Mutating a minibinder against acyl-CoA thioesterase YciA

Target, YciA from Aeromonadales: MTDIKNVDEVPAEKPRGMLMLRTLTMPADANPNGDVFGGWLMSQLDAAGAMMAYELCRGKVVTVAVDEIVFRNPVHVGDVVCVYCRVIHVGNTSLKIQLQMWTKHNDEARTSRVKVTECGITYVAVDDNGVKRHLPRELVEHKDELILNGYESMYSGNSQYECY

Starting binder, 86 residues: MKIKVITYLLFEKDGKKIEIYFMRYEDDDGVIKYVAASVDYGNGYEMRFVQFDEERDAIEAVLKFVREAEAKGYELKEKKEEQYYS

The target site includes a helix beginning at Gly38, a strand from Ile69 to Phe71, and nearby loops. The binder's fourth strand pairs with that target strand through backbone hydrogen bonds. All structures and outcomes here are computed predictions, with no measurements behind them. Each round tests a mutation on the baseline, the best design so far.

Q: In the binder's fourth strand, Gln51 grazes target Met42 and Val66. Is Gln51His expected to enhance or reduce affinity?

A: It is expected to reduce it. The variant has no reliable modelled placement. A rigid, polar ring may fit poorly beside these nonpolar residues.

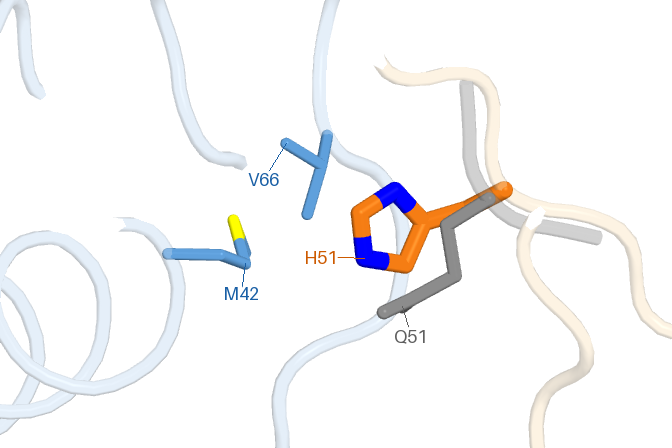
Gln51His near target Met42 and Val66, with the old side chain gray, the new one orange and target residues blue. Each close-up shows one of several predicted models, with close polar atoms joined by dashes; only those that persist from model to model count as bonds in the text.

Q: Binder Glu46, on the same strand, rests on target Val70 and forms a salt bridge with target Arg72. Does Glu46Arg help or harm binding?

A: It harms predicted binding, and the complex becomes uncertain. Placing a positive charge beside Arg72 may be more than this baseline can tolerate.

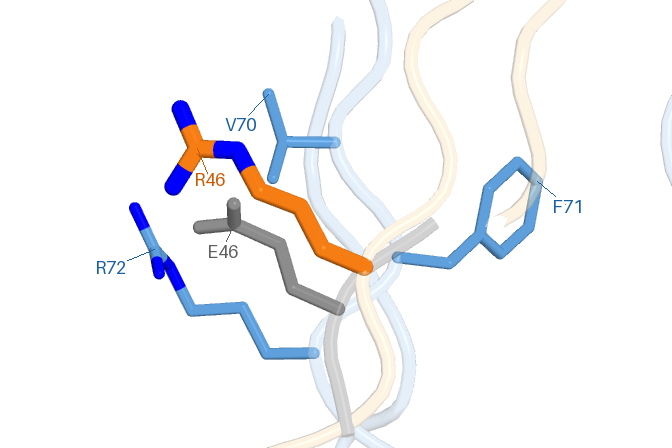
Glu46Arg with target Val70, Phe71 and Arg72.

Q: Gln51Ile replaces the binder glutamine that skims target Met42 and Val66. Which binds more strongly, variant or baseline?

A: Neither; they look equivalent in the prediction. Isoleucine settles against both residues, a reasonable hydrophobic match, but the closer contact brings no evident gain and is not kept.

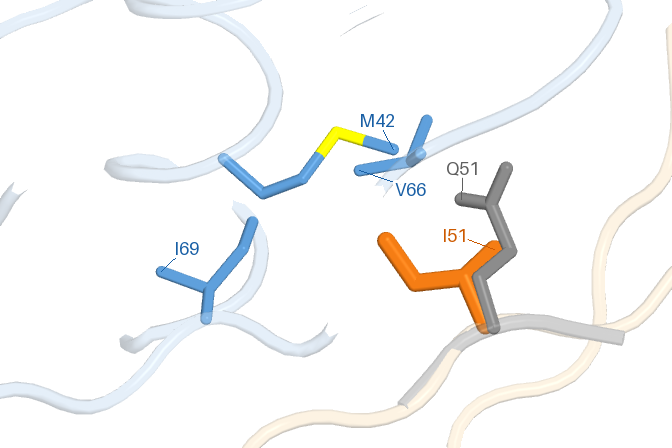
Gln51Ile with target Met42, Val66 and Ile69.

Q: Glu46Tyr puts a ring where the binder's glutamate meets target Val70 and Arg72. Is it expected to increase affinity?

A: No; a decrease is expected. No dependable bound arrangement emerges. Tyrosine gives up the salt bridge and may be too bulky here.

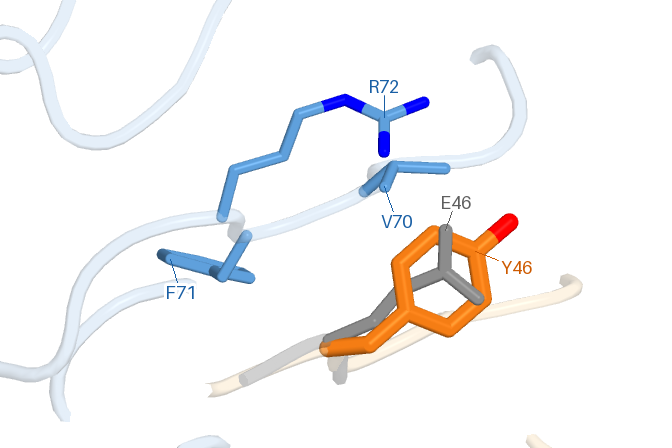
Glu46Tyr with target Val70, Phe71 and Arg72.

Q: Ala61, in the binder's first helix, has no consistent target contact. Is Ala61Lys expected to enhance or reduce affinity?

A: It is expected to enhance it, and the variant becomes the baseline. Lys61 forms a salt bridge with target Glu68, already the partner of binder Arg48. This attraction apparently outweighs a lost hydrogen bond between binder Tyr41 and target Asn33.

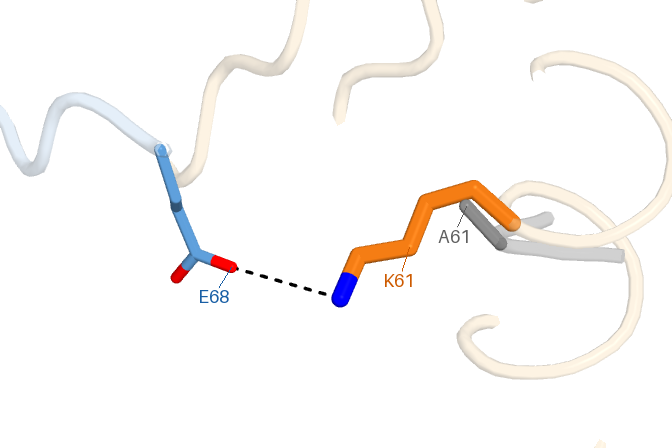
Ala61Lys with target Glu68.

Q: With Lys61 in place, binder Glu46 still contacts target Val70 and Arg72. Does Glu46Gln help or harm binding?

A: Neither, really, by prediction, so the baseline stays. Glutamine keeps the Val70 contact without the salt bridge, suggesting that shape matters more here than negative charge.

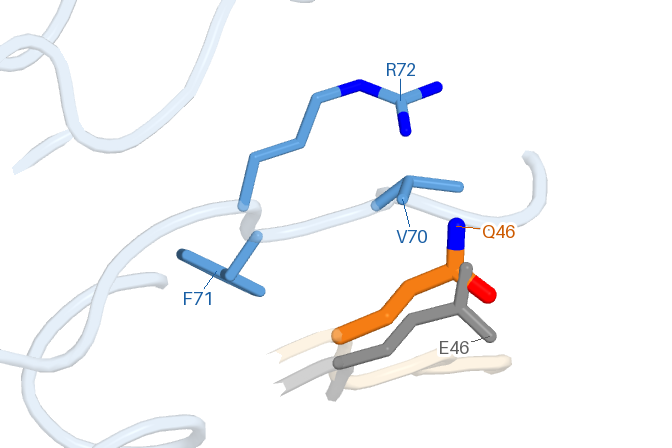
Glu46Gln with target Val70, Phe71 and Arg72.

Q: Tyr45, in a binder loop, lies against target Phe71, Asn73 and Pro74. Rank Tyr45Thr against the baseline: which binds more strongly?

A: The baseline is predicted to bind far more strongly. The variant cannot be placed with confidence. Threonine is probably too small to cover the surface that the ring does.

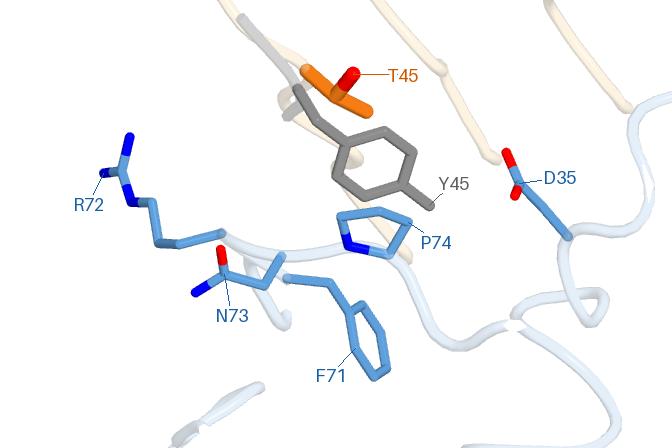
Tyr45Thr laid onto the earlier design's pose, with target Phe71, Arg72, Asn73 and Pro74.

Q: Is Glu46Phe, replacing the binder glutamate that touches target Val70 and pairs with Arg72, expected to increase affinity?

A: No; a large decrease is expected, with no convincing model of the complex. Taken with tyrosine, this suggests that aromatic rings suit the position poorly, since glutamine loses the charge harmlessly.

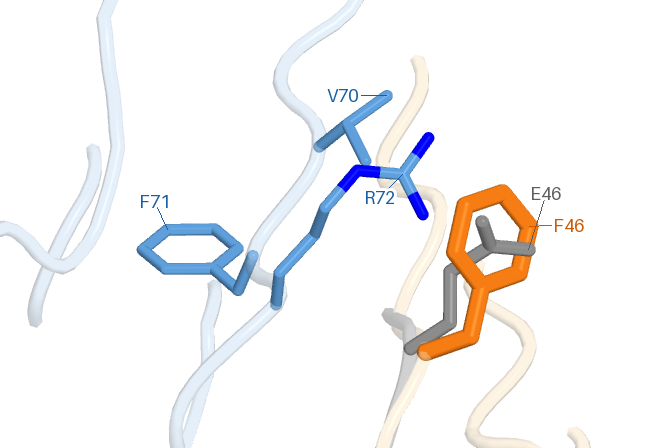
Glu46Phe with target Val70, Phe71 and Arg72.

Q: Arg48, in the binder's fourth strand, forms a salt bridge with target Glu68. Is Arg48Phe expected to enhance or reduce affinity?

A: It is expected to reduce it greatly. The binder's placement becomes uncertain, plausibly because a nonpolar ring cannot replace arginine's charge and hydrogen bonds beside a carboxylate.

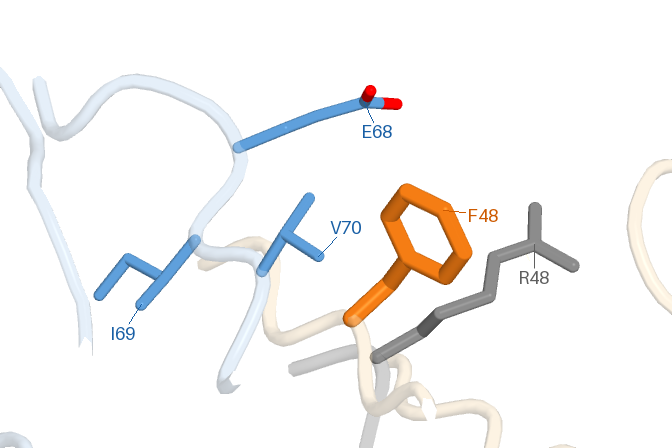
Arg48Phe with target Glu68, Ile69 and Val70.

Q: Next along that strand, binder Phe49 touches target Gly38, Gly39, Met42, Ile69 and Phe71, and its backbone hydrogen-bonds to Ile69. Does Phe49Val help or harm binding?

A: It helps predicted binding and joins the baseline. Valine keeps the backbone bond and the Gly38 and Phe71 contacts. Binder Val5 and Met23 now reach target Phe37, and binder Val35 reaches target Gly39. The smaller, strand-favoring residue may let the binder's sheet sit closer.

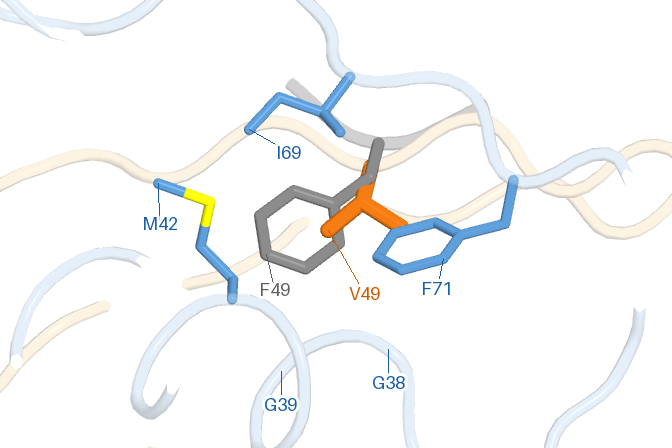
Phe49Val with target Gly38, Gly39, Met42, Ile69 and Phe71.

Q: Binder Met47, also in the fourth strand, nestles against target Gly38 and Phe71 and pairs with the Phe71 backbone. Which binds more strongly, Met47Ile or the baseline?

A: The baseline, by a wide predicted margin. The variant finds no trustworthy docking position. Isoleucine branches near the backbone and may not fit where slender, flexible methionine does.

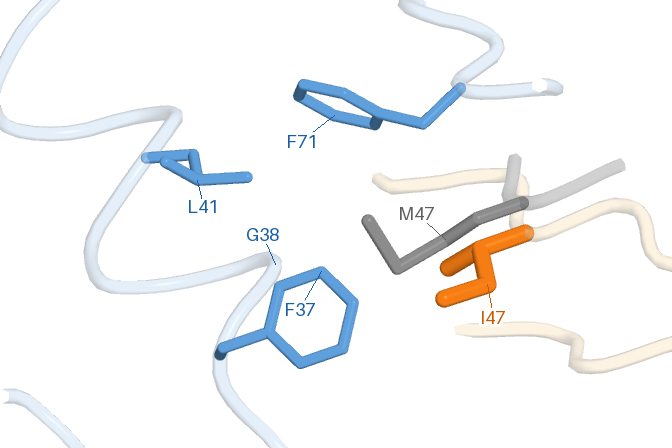
Met47Ile with target Phe37, Gly38, Leu41 and Phe71.

Q: Tyr25, in the binder's second strand, leans on target Ser43. Is Tyr25His expected to increase affinity?

A: No; no change is expected, and tyrosine stays. Histidine touches target Gly39 instead. Binder Val49 gains contact with target Met42, while binder Glu19 nears the likewise negative target Asp35, so the effects may cancel.

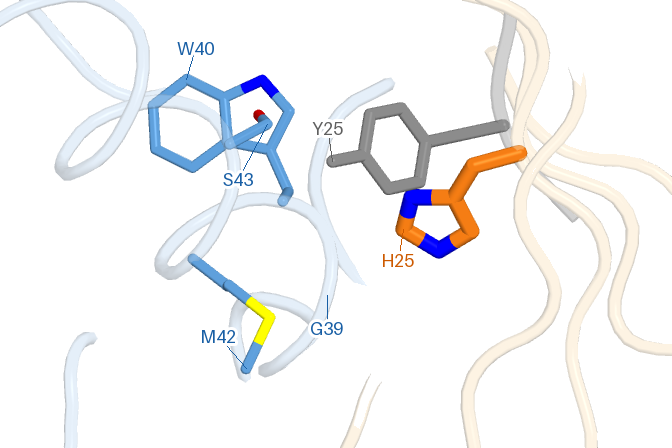
Tyr25His with target Gly39, Trp40, Met42 and Ser43.

Q: In the current baseline, binder Gln51 rests against target Met42. Is Gln51Arg expected to enhance or reduce affinity?

A: It is expected to reduce it sharply, and the bound arrangement is unresolved. As with histidine, a larger polar group may be hard to accommodate where glutamine and isoleucine fit.

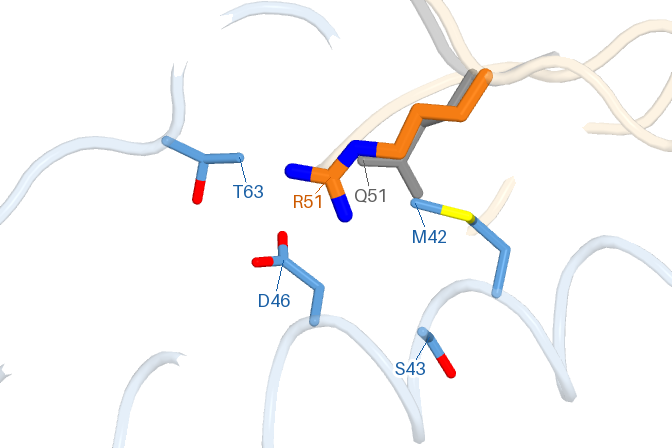
Gln51Arg laid onto the earlier design's pose, with target Met42, Ser43, Asp46 and Thr63.

Q: Asp27, in the binder's second strand, makes no lasting target contact. Does Asp27Arg help or harm binding?

A: It is predicted to help, and is carried forward. Arg27 lies against target Asp46 and forms a salt bridge with it. Hydrogen bonds also appear from binder Glu19 to target Asn31, binder Tyr21 to the target Gly38 backbone, and binder Tyr25 to Asp46. Matching the target's acid with a long, positive side chain likely anchors this strand.

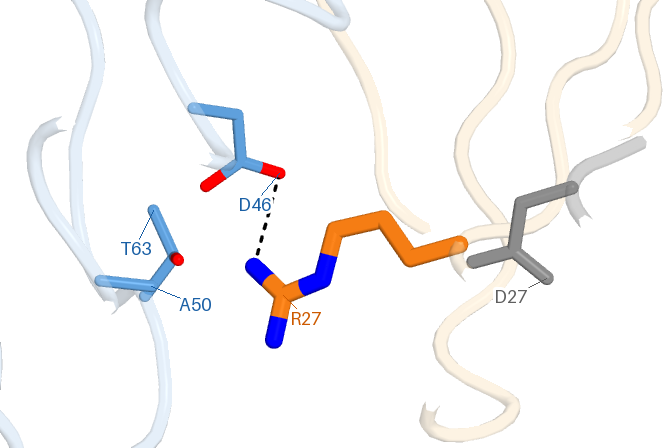
Asp27Arg with target Asp46, Ala50 and Thr63.

Q: Binder Glu46 retains its contact with target Val70 and its salt bridge to Arg72. Rank Glu46Arg against this updated baseline: which binds more strongly?

A: Neither; their predicted binding is about equal, so glutamate stays. Arginine touches Val70 but sits near the positive Arg72. Binder Ile3 gains contact with target Gly39, while the binder loses the Glu19 and Tyr21 hydrogen bonds and Val35's contact with target Met42. The broader interface may now absorb a mutation that the starting design cannot.

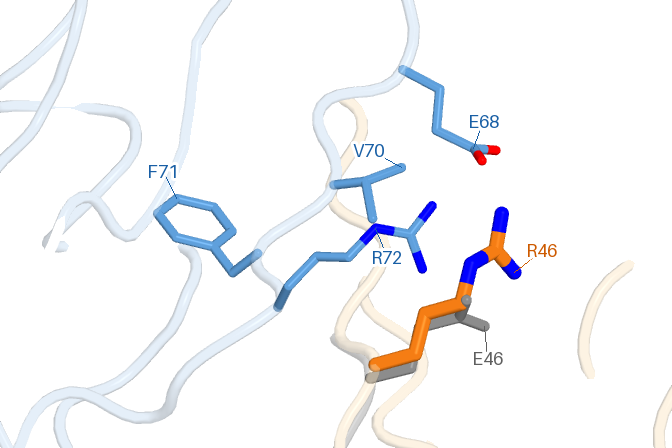
Glu46Arg with target Glu68, Val70, Phe71 and Arg72.

Q: Val50, in the binder's fourth strand, sits against target Glu68. Is Val50Thr expected to increase affinity?

A: No; it is expected to stay about level, and the baseline is unchanged. Threonine only brushes target Val66 and Glu68. Its similar branched shape probably preserves the strand.

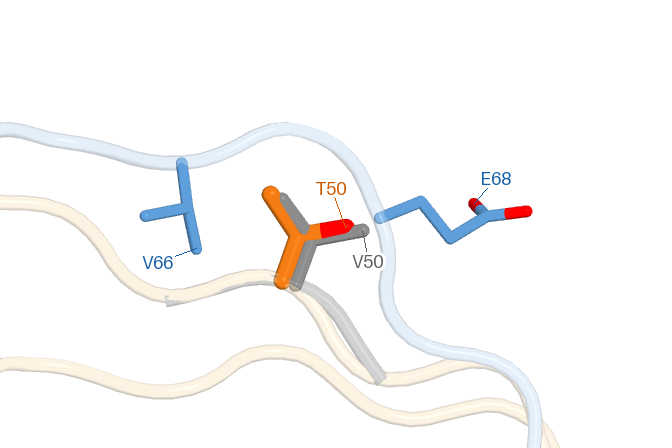
Val50Thr with target Val66 and Glu68.

Q: The binder's loop residue Tyr45 now covers target Phe71, Arg72, Asn73 and Pro74. Is Tyr45Phe expected to enhance or reduce affinity?

A: It is expected to do neither, and is not kept. Phenylalanine holds the same contacts, though binder Val35 loses touch with target Met42. Given the threonine result, the ring seems to matter much more than the hydroxyl.

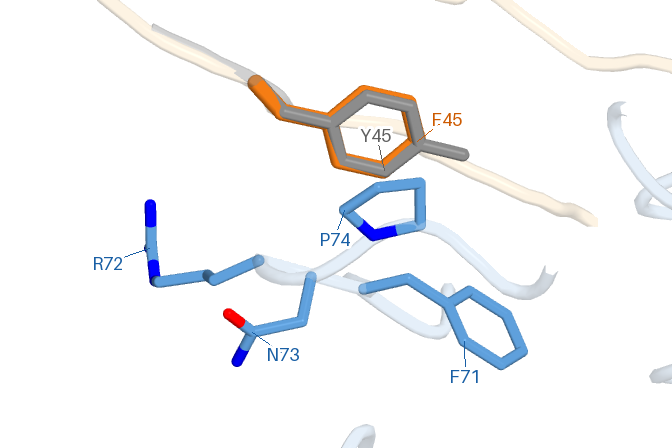
Tyr45Phe with target Phe71, Arg72, Asn73 and Pro74.

The best design overall is Ala61Lys + Phe49Val + Asp27Arg. It is predicted to bind far better than the start, with a confidently modelled interface.

Its sequence: MKIKVITYLLFEKDGKKIEIYFMRYERDDGVIKYVAASVDYGNGYEMRVVQFDEERDAIEKVLKFVREAEAKGYELKEKKEEQYYS

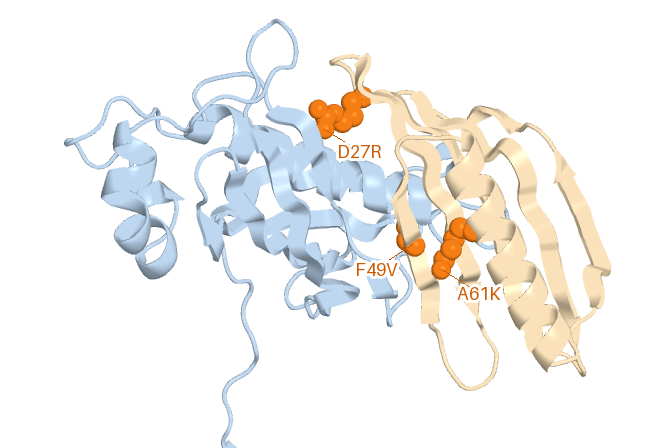
The whole final complex, with the target pale blue, the binder pale orange and side chains that differ from the start as orange spheres.

The predictions favor a binder whose fourth strand pairs with the backbone of target Ile69 and Phe71, with an aromatic ring at binder position 45, flexible methionine at 47 and compact valine at 49. They also favor positive side chains facing the target's acids: binder Arg48 and Lys61 at Glu68, and binder Arg27 at Asp46. Binder position 46 accepts glutamate or glutamine, 50 valine or threonine, and 51 glutamine or isoleucine, at least on the baselines tested.

On the binder, the predictions argue against threonine at 45, isoleucine at 47, aromatic rings at 46, 48 and 49, and histidine or arginine at 51. Arginine at 46, beside target Arg72, is tolerated in the best design but offers no predicted gain.